# Side-chain swaps in a nanobody against a DUF1798 family protein

The target is a DUF1798 family protein from Bacillaceae.

Target sequence: MTEDEQKKLHLQTNKLKELNNEAYGYFKLYSEGEKAADFIETVKPFADQVKEELDEWKPLALEWIKWKKPPYLHPEQIDQMAENFEILSVTCFQKDTKRKKLTERYKSIEYTLSLILQP

Starting nanobody, numbered sequentially: DVQLVESGGGLVQPGGSLRLSCAASESISSIGYLAWYRQGPGEQRELVAVIFRFGIIQYADSVKGRFTISRDNAKNMVYLLMSNLRPEDTAVYYCNRDEKDPWGQGTQVTVSS

Here is the predicted structure of the unmutated complex.
Amino acid sequence: MTEDEQKKLHLQTNKLKELNNEAYGYFKLYSEGEKAADFIETVKPFADQVKEELDEWKPLALEWIKWKKPPYLHPEQIDQMAENFEILSVTCFQKDTKRKKLTERYKSIEYTLSLILQP
Amino acid sequence: DVQLVESGGGLVQPGGSLRLSCAASESISSIGYLAWYRQGPGEQRELVAVIFRFGIIQYADSVKGRFTISRDNAKNMVYLLMSNLRPEDTAVYYCNRDEKDPWGQGTQVTVSS
């Protein structure tokens, strides 16, 4: 895995951390407010952004696992995290989303991303 | 490209029910979300319902409790079950995955006594 690919992976992983935090912020905003999030103006742009970032990130993350062979991170965890993030990117706007479940999903995503960023 | 073809529209009395179908030309199992839109006479096209790949659903406020969106990945179908129909629901209904994709011909729903 080249130095440029490693730098790109780290940049993309940090962007995903930012999006995860943004999703948690949306949950706080919409769980306390009366206004429903608009699909076209709010939900769709964010869900699309998360999906696009995941699709670019995932091949490099899997290659990094193959190259680095960390004993604490397996390809199945990458797939599961990507699925969890897609779910989070939508459910963070829904008023009936349970706080415990959303928080667990947010923390699971943060944990997986942190494993890639370890020195 | 996935082609989406709407059907199931018709003339119905107020309080009646209809089920719209959206047939996909390819597998929909990997498509992140699919949606029903409608356009009434002289109106802009508006979102009616969205169904996401993992079963997450959103409805427009005007149809909540009356309409049900569902998807059947095995049959490559999306459905809109419309109940307790009102004259205000009169529109051409469209199925689409992304607004930037070409729109189909739609299916006309007319609610009139």

All structures here are predicted, and each binding outcome is computed from their interfaces rather than measured.

## CDR2 and the CDR1 and CDR3 contacts

The first mutant combines I56T in the binder's CDR2 with D98E in CDR3, and the modelled interaction gets weaker. Binder I56 rests against target V90 and T91, whereas the smaller threonine reaches only V90. The longer E98 keeps its charge but loses the salt bridge to target K44, merely grazing K44 and K51. Binder Y33 also loses its hydrogen bond to target D48, and new contacts elsewhere apparently do not compensate. The starting design remains the parent sequence, which only a stronger mutant replaces.

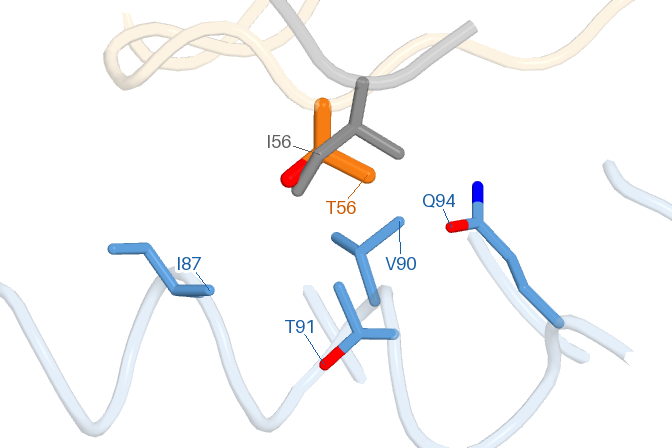
I56T near target I87, V90, T91 and Q94, with the old side chain gray, the new one orange and target residues blue. Dashes in these pictures mark polar contacts in a single prediction; a bond that most other predictions lack is treated as absent in the text.

With V50W and I56L, the modelled interaction becomes far weaker. In the parent sequence, V50 lies against target F39 and I56 against target V90 and T91. The mutant cannot be placed reliably. Tryptophan may crowd F39, although leucine's different branching could also matter.

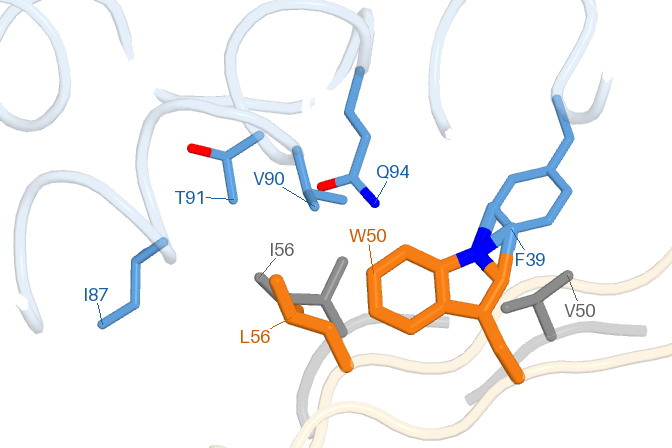
V50W and I56L with target F39, I87, V90, T91 and Q94.

Pairing V50I with F52V greatly weakens the modelled interaction. Both original residues touch target F39, and binder F52 also spans to target V90. Valine is probably too short to link these hydrophobic groups, but the mutant's pose is uncertain and neither swap is isolated.

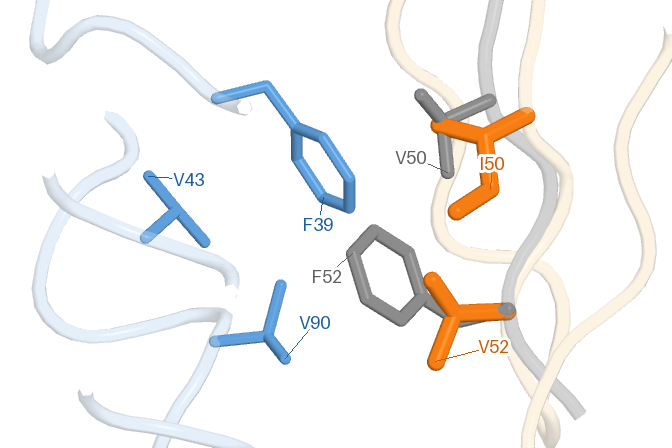
V50I and F52V with target F39, V43 and V90.

R53H with E99F gives a weaker modelled interaction. Binder R53 trades its salt bridge to target E86 for a histidine hydrogen bond, while position 99 moves from target I40 to E52. The whole pose shifts, gaining some contacts but parting binder F52, F54 and I56 from target F39, E83 and V90, respectively. This loosening of CDR2 may explain the decline.

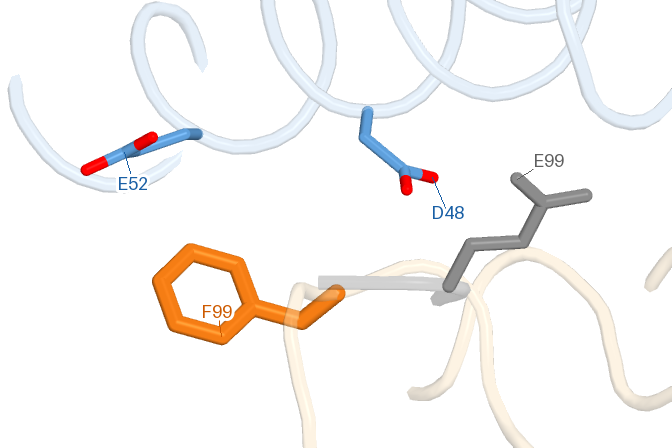
E99F near target D48 and E52, with the old binder laid onto the new pose.

When Y33F in CDR1 accompanies E99G, the modelled interaction weakens sharply. Binder Y33 lies against target F39 and K44 and hydrogen-bonds to D48, while binder E99 touches target I40. The swaps remove the tyrosine hydroxyl and the entire glutamate side chain, and no dependable pose remains to show which matters more.

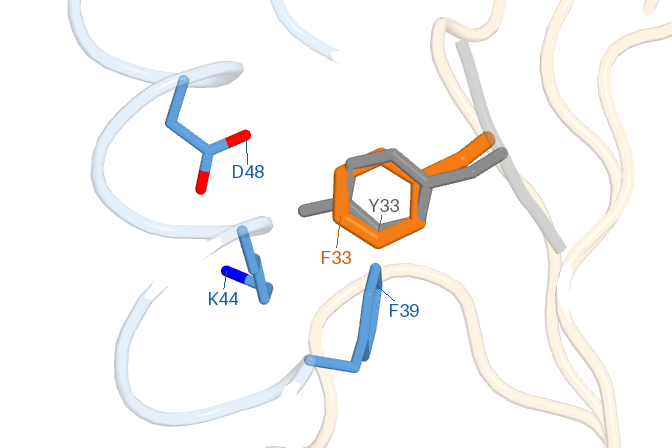
Y33F with target F39, K44 and D48.

I56T alone makes the modelled interaction much weaker. A smaller, more polar side chain replaces the one covering target V90 and T91, and the binder's placement becomes uncertain. Lost hydrophobic contact may contribute, but the contacts do not explain why this swap costs less alongside D98E.

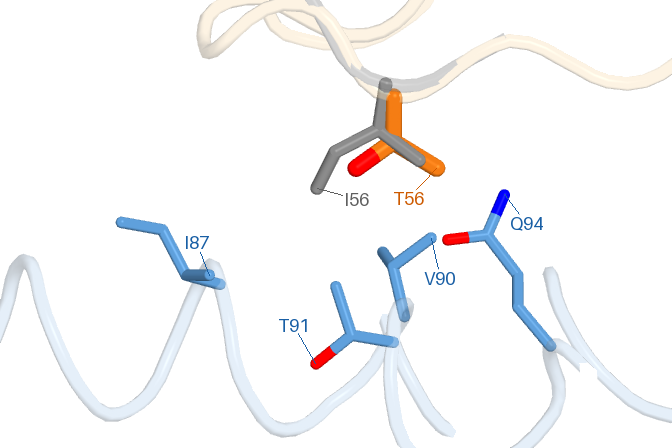
I56T laid onto the earlier design's pose, near target I87, V90, T91 and Q94.

The mutant carrying F54Y and D98N has a weaker modelled interaction. Binder Y54 keeps the phenylalanine's contacts with target E83, E86 and I87, but neutral N98 only brushes target K44. Binder R53 also comes close to target K51, another positive charge. The lost salt bridge and this repulsion are both plausible causes.

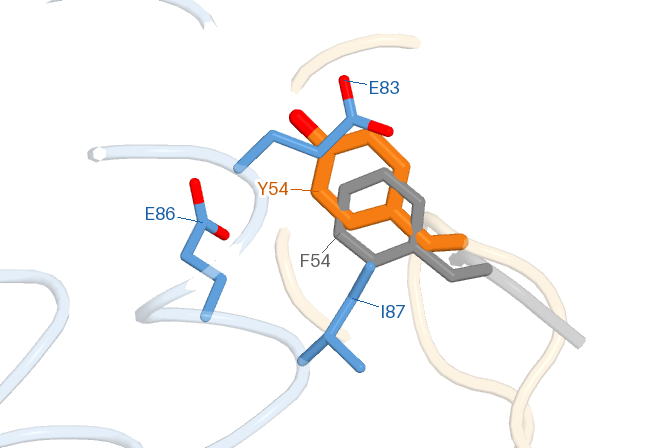
F54Y with target E83, E86 and I87.

Combining I56T with E99M leaves the modelled interaction about the same, and the parent sequence is retained. Binder T56 touches target V90 but not T91, and methionine preserves the contact with target I40. Binder Y33 gains a hydrogen bond to target K44, while binder R53 approaches target K51. Methionine may suit the nonpolar I40 well enough to offset I56T.

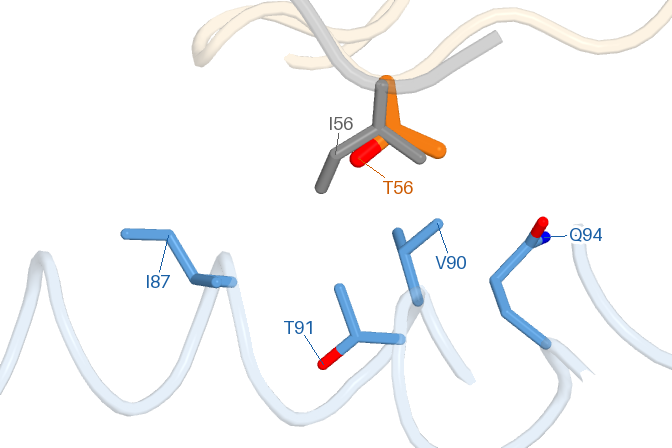
I56T with target I87, V90, T91 and Q94.

The single swap V50N yields a far weaker modelled interaction. Valine offers a nonpolar surface to the ring of target F39, and with asparagine no reliable pose emerges. Burying a polar amide against that ring is probably unfavorable.

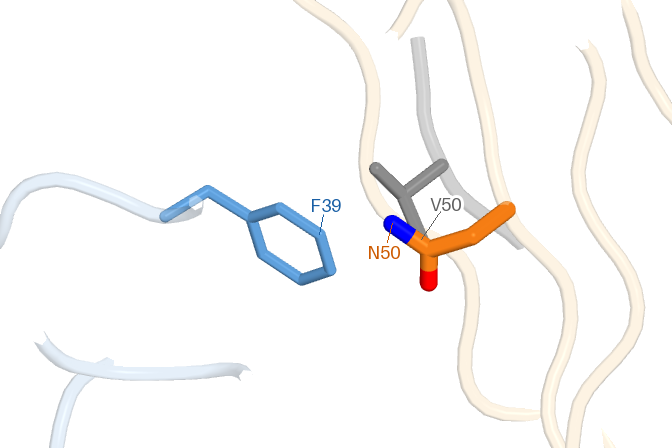
V50N beside target F39.

Together, F54I and E99V weaken the modelled interaction. They replace the ring lying across target E83, E86 and I87 and the glutamate touching target I40. Shorter, branched side chains may reach these surfaces poorly, though the pose is too uncertain to confirm it.

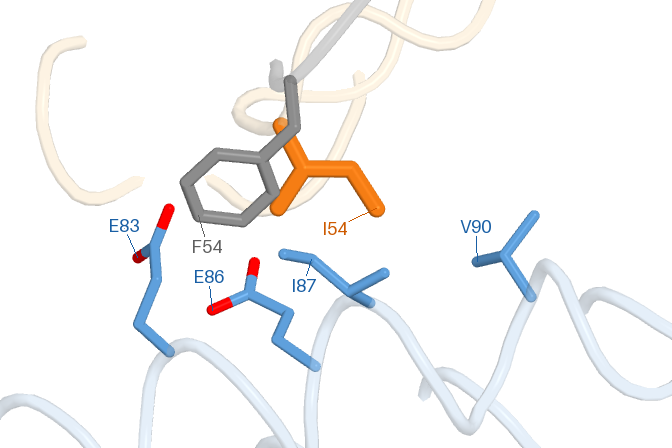
F54I with target E83, E86, I87 and V90.

With D98T alone, the modelled interaction is weaker. Threonine cannot form the salt bridge to target K44, and the mutant has no well-defined placement. Glutamate and asparagine also lose this bridge in their double mutants, suggesting that both the charge and the length of aspartate matter here.

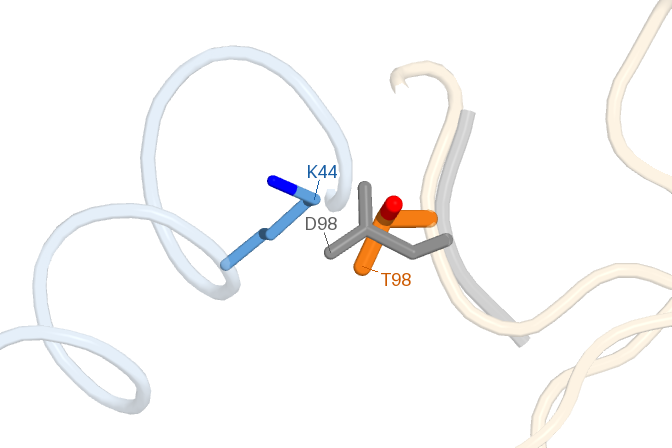
D98T beside target K44.

## CDR1 and CDR2 around target E86

Introducing G32F and I57V makes the modelled interaction stronger. Binder G32 has no consistent contact, whereas phenylalanine reaches target A47, K51 and E86. Position 57 gives up a glancing contact with target Q94, and binder Q58 settles against target F39. The ring plausibly fills unused space beside the alanine and the carbon stems of the charged residues, although neither swap is tested alone. Both enter the parent sequence.

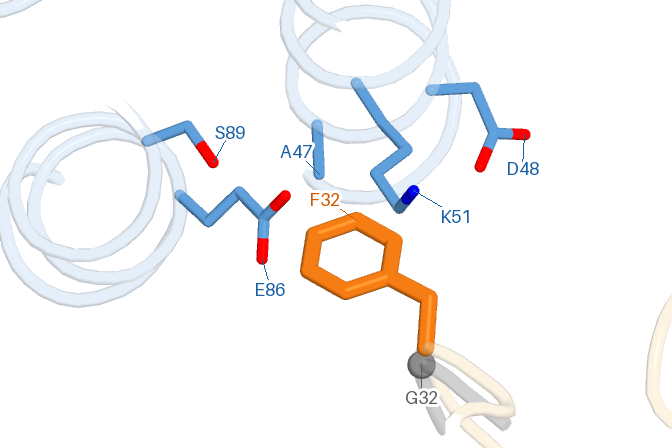
G32F with target A47, D48, K51, E86 and S89.

Two lysine swaps, F32K and F52K, leave the modelled interaction far weaker than that of the new parent sequence. One removes the ring against target A47, K51 and E86, and the other the ring against target F39 and V90. No trustworthy pose results. Charge on the hydrophobic patch and repulsion from K51 could each contribute.

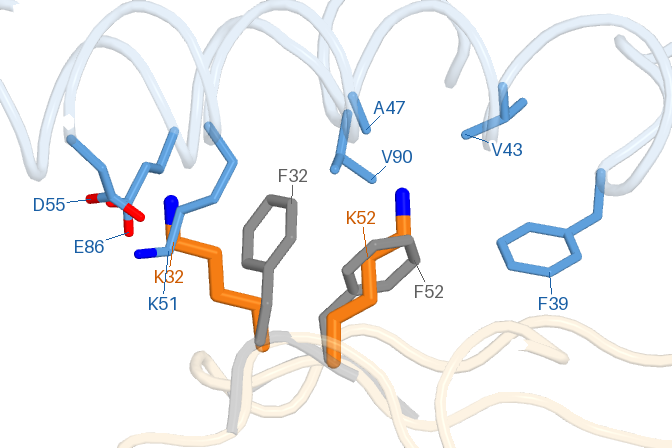
F32K and F52K laid onto the earlier design's pose, with target F39, V43, A47, K51, D55, E86 and V90.

F54V weakens the modelled interaction. In this parent sequence, F54 covers target E86, I87 and V90, but valine retains only I87. The position seems to need a broad side chain to lie along the helix.

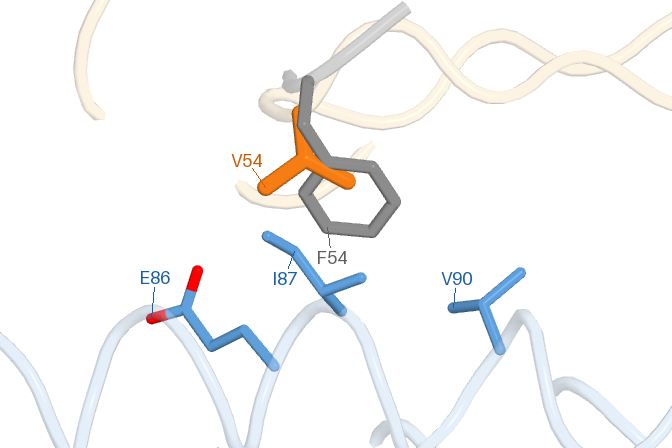
F54V with target E86, I87 and V90.

After the swap F52P, the modelled interaction is much weaker. The ring joining target F39 and V90 is gone, and the binder cannot be positioned with confidence. Proline may also distort CDR2, but the mutants with valine or lysine here fare similarly, consistent with a need for the ring itself.

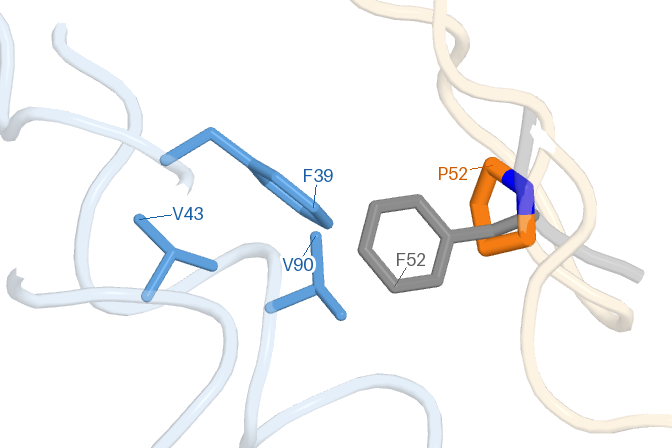
F52P with target F39, V43 and V90.

S29L and R53Y together strengthen the modelled interaction. Binder position 29 makes no lasting target contact before or after. Y53 replaces arginine's salt bridge to target E86 with a hydrogen bond and close packing, and binder L47 gains contact with target I40. Tyrosine may fit E86 better while removing a positive charge near target K51, though an indirect effect of L29 cannot be excluded. The parent sequence takes both swaps.

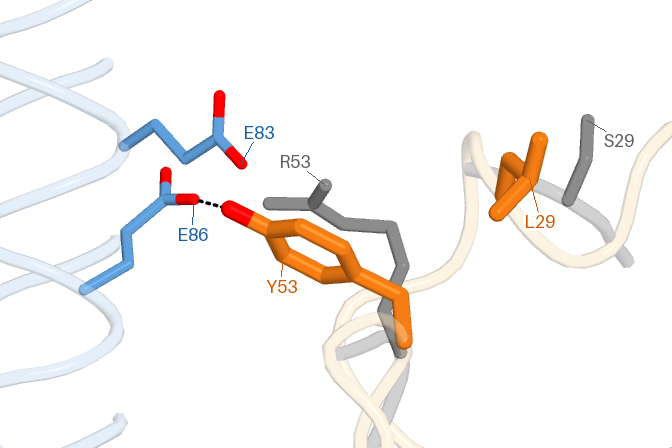
S29L and R53Y with target E83 and E86.

## The surface around target F39

Y33M combined with E99V produces a far weaker modelled interaction. Binder Y33 contacts target F39, K44 and D48 and hydrogen-bonds to D48, while methionine keeps only K44. Position 99 loses its faint contact with target I40, and binder Q58 loses a hydrogen bond to the backbone of target A37. The losses at position 33 look the likelier cause, though that swap is not isolated.

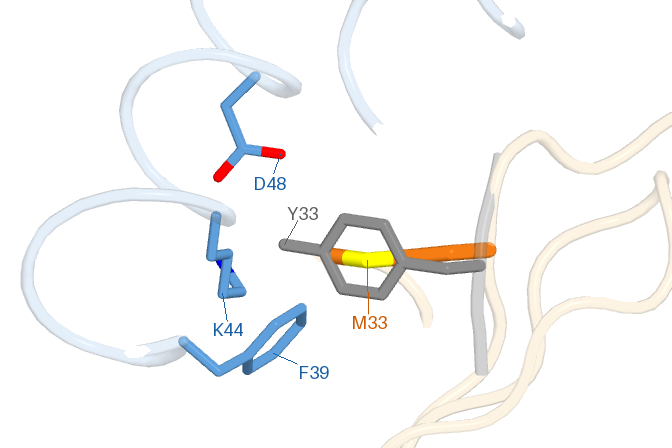
Y33M with target F39, K44 and D48.

In the mutant with Y33F and F52Y, the modelled interaction gets much weaker. Binder Y52 still touches target F39 and V90, but F33 loses the hydrogen bond and only skims target K44 and D48. Binder L47 parts from target I40, and binder Q58 loses its bond to target A37. The Y33 hydroxyl may hold its ring in place, although the added hydroxyl at position 52 could also be harmful.

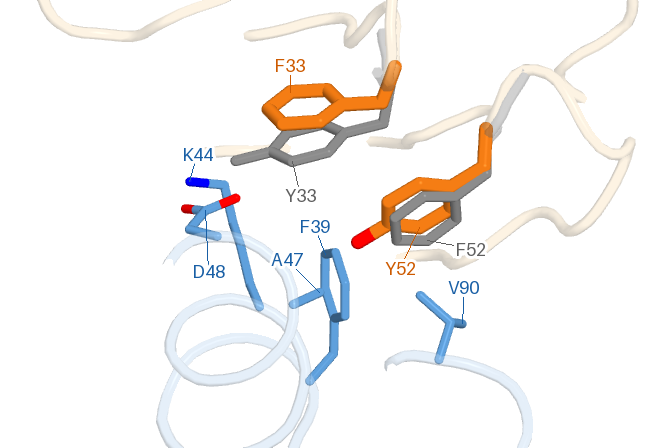
Y33F and F52Y with target F39, K44, A47, D48 and V90.

Q58I on its own gives a stronger modelled interaction and joins the parent sequence. Binder Q58 hydrogen-bonds to the backbone of target A37 and leans on target F39, whereas isoleucine keeps only the F39 contact. A nonpolar neighbor for that ring appears to be worth more than the hydrogen bond.

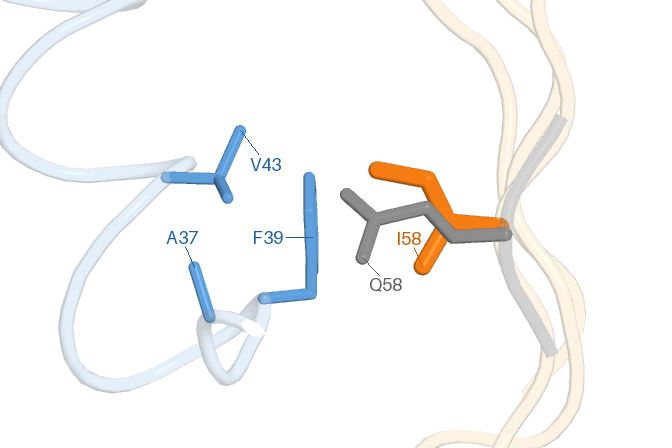
Q58I with target A37, F39 and V43.

## The interface as a whole

The best design carries S29L, G32F, R53Y, I57V and Q58I. Its modelled interaction is far stronger than that of the starting nanobody, and its interface is predicted with confidence.

Final sequence: DVQLVESGGGLVQPGGSLRLSCAASESILSIFYLAWYRQGPGEQRELVAVIFYFGIVIYADSVKGRFTISRDNAKNMVYLLMSNLRPEDTAVYYCNRDEKDPWGQGTQVTVSS

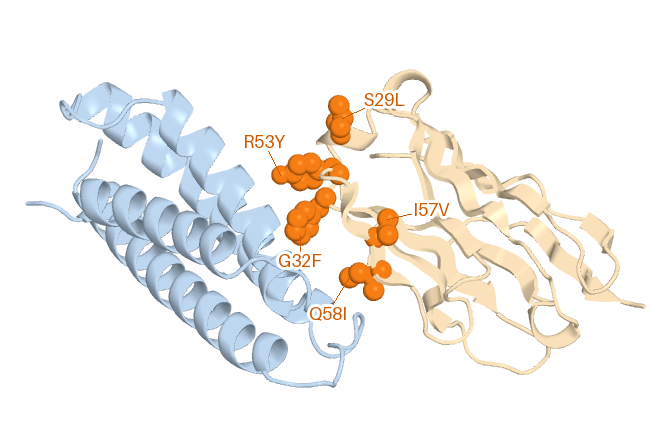
The final complex, with the target pale blue, the binder pale orange and side chains that differ from the start as orange spheres.

The predictions favor a binder that surrounds target F39 with nonpolar surface, supplied here by Y33, L47, V50, F52 and I58, and covers target V90 with F52, F54 and I56. They also favor aromatic rings at binder positions 32, 53 and 54 around target E86, showing that a charged surface can still offer good packing. The preferred polar contacts are hydrogen bonds from binder Y33 to target D48 and from binder Y53 to target E86. Binder K100 forms a salt bridge with target E52 in the final model, but no swap tests it.

The predictions disfavor a polar residue at binder position 50, removal of the ring at 52 or 54, and I56T on its own. Every mutant that replaces binder Y33 or D98 also has a weaker modelled interaction, although D98 is not among the final design's main contacts.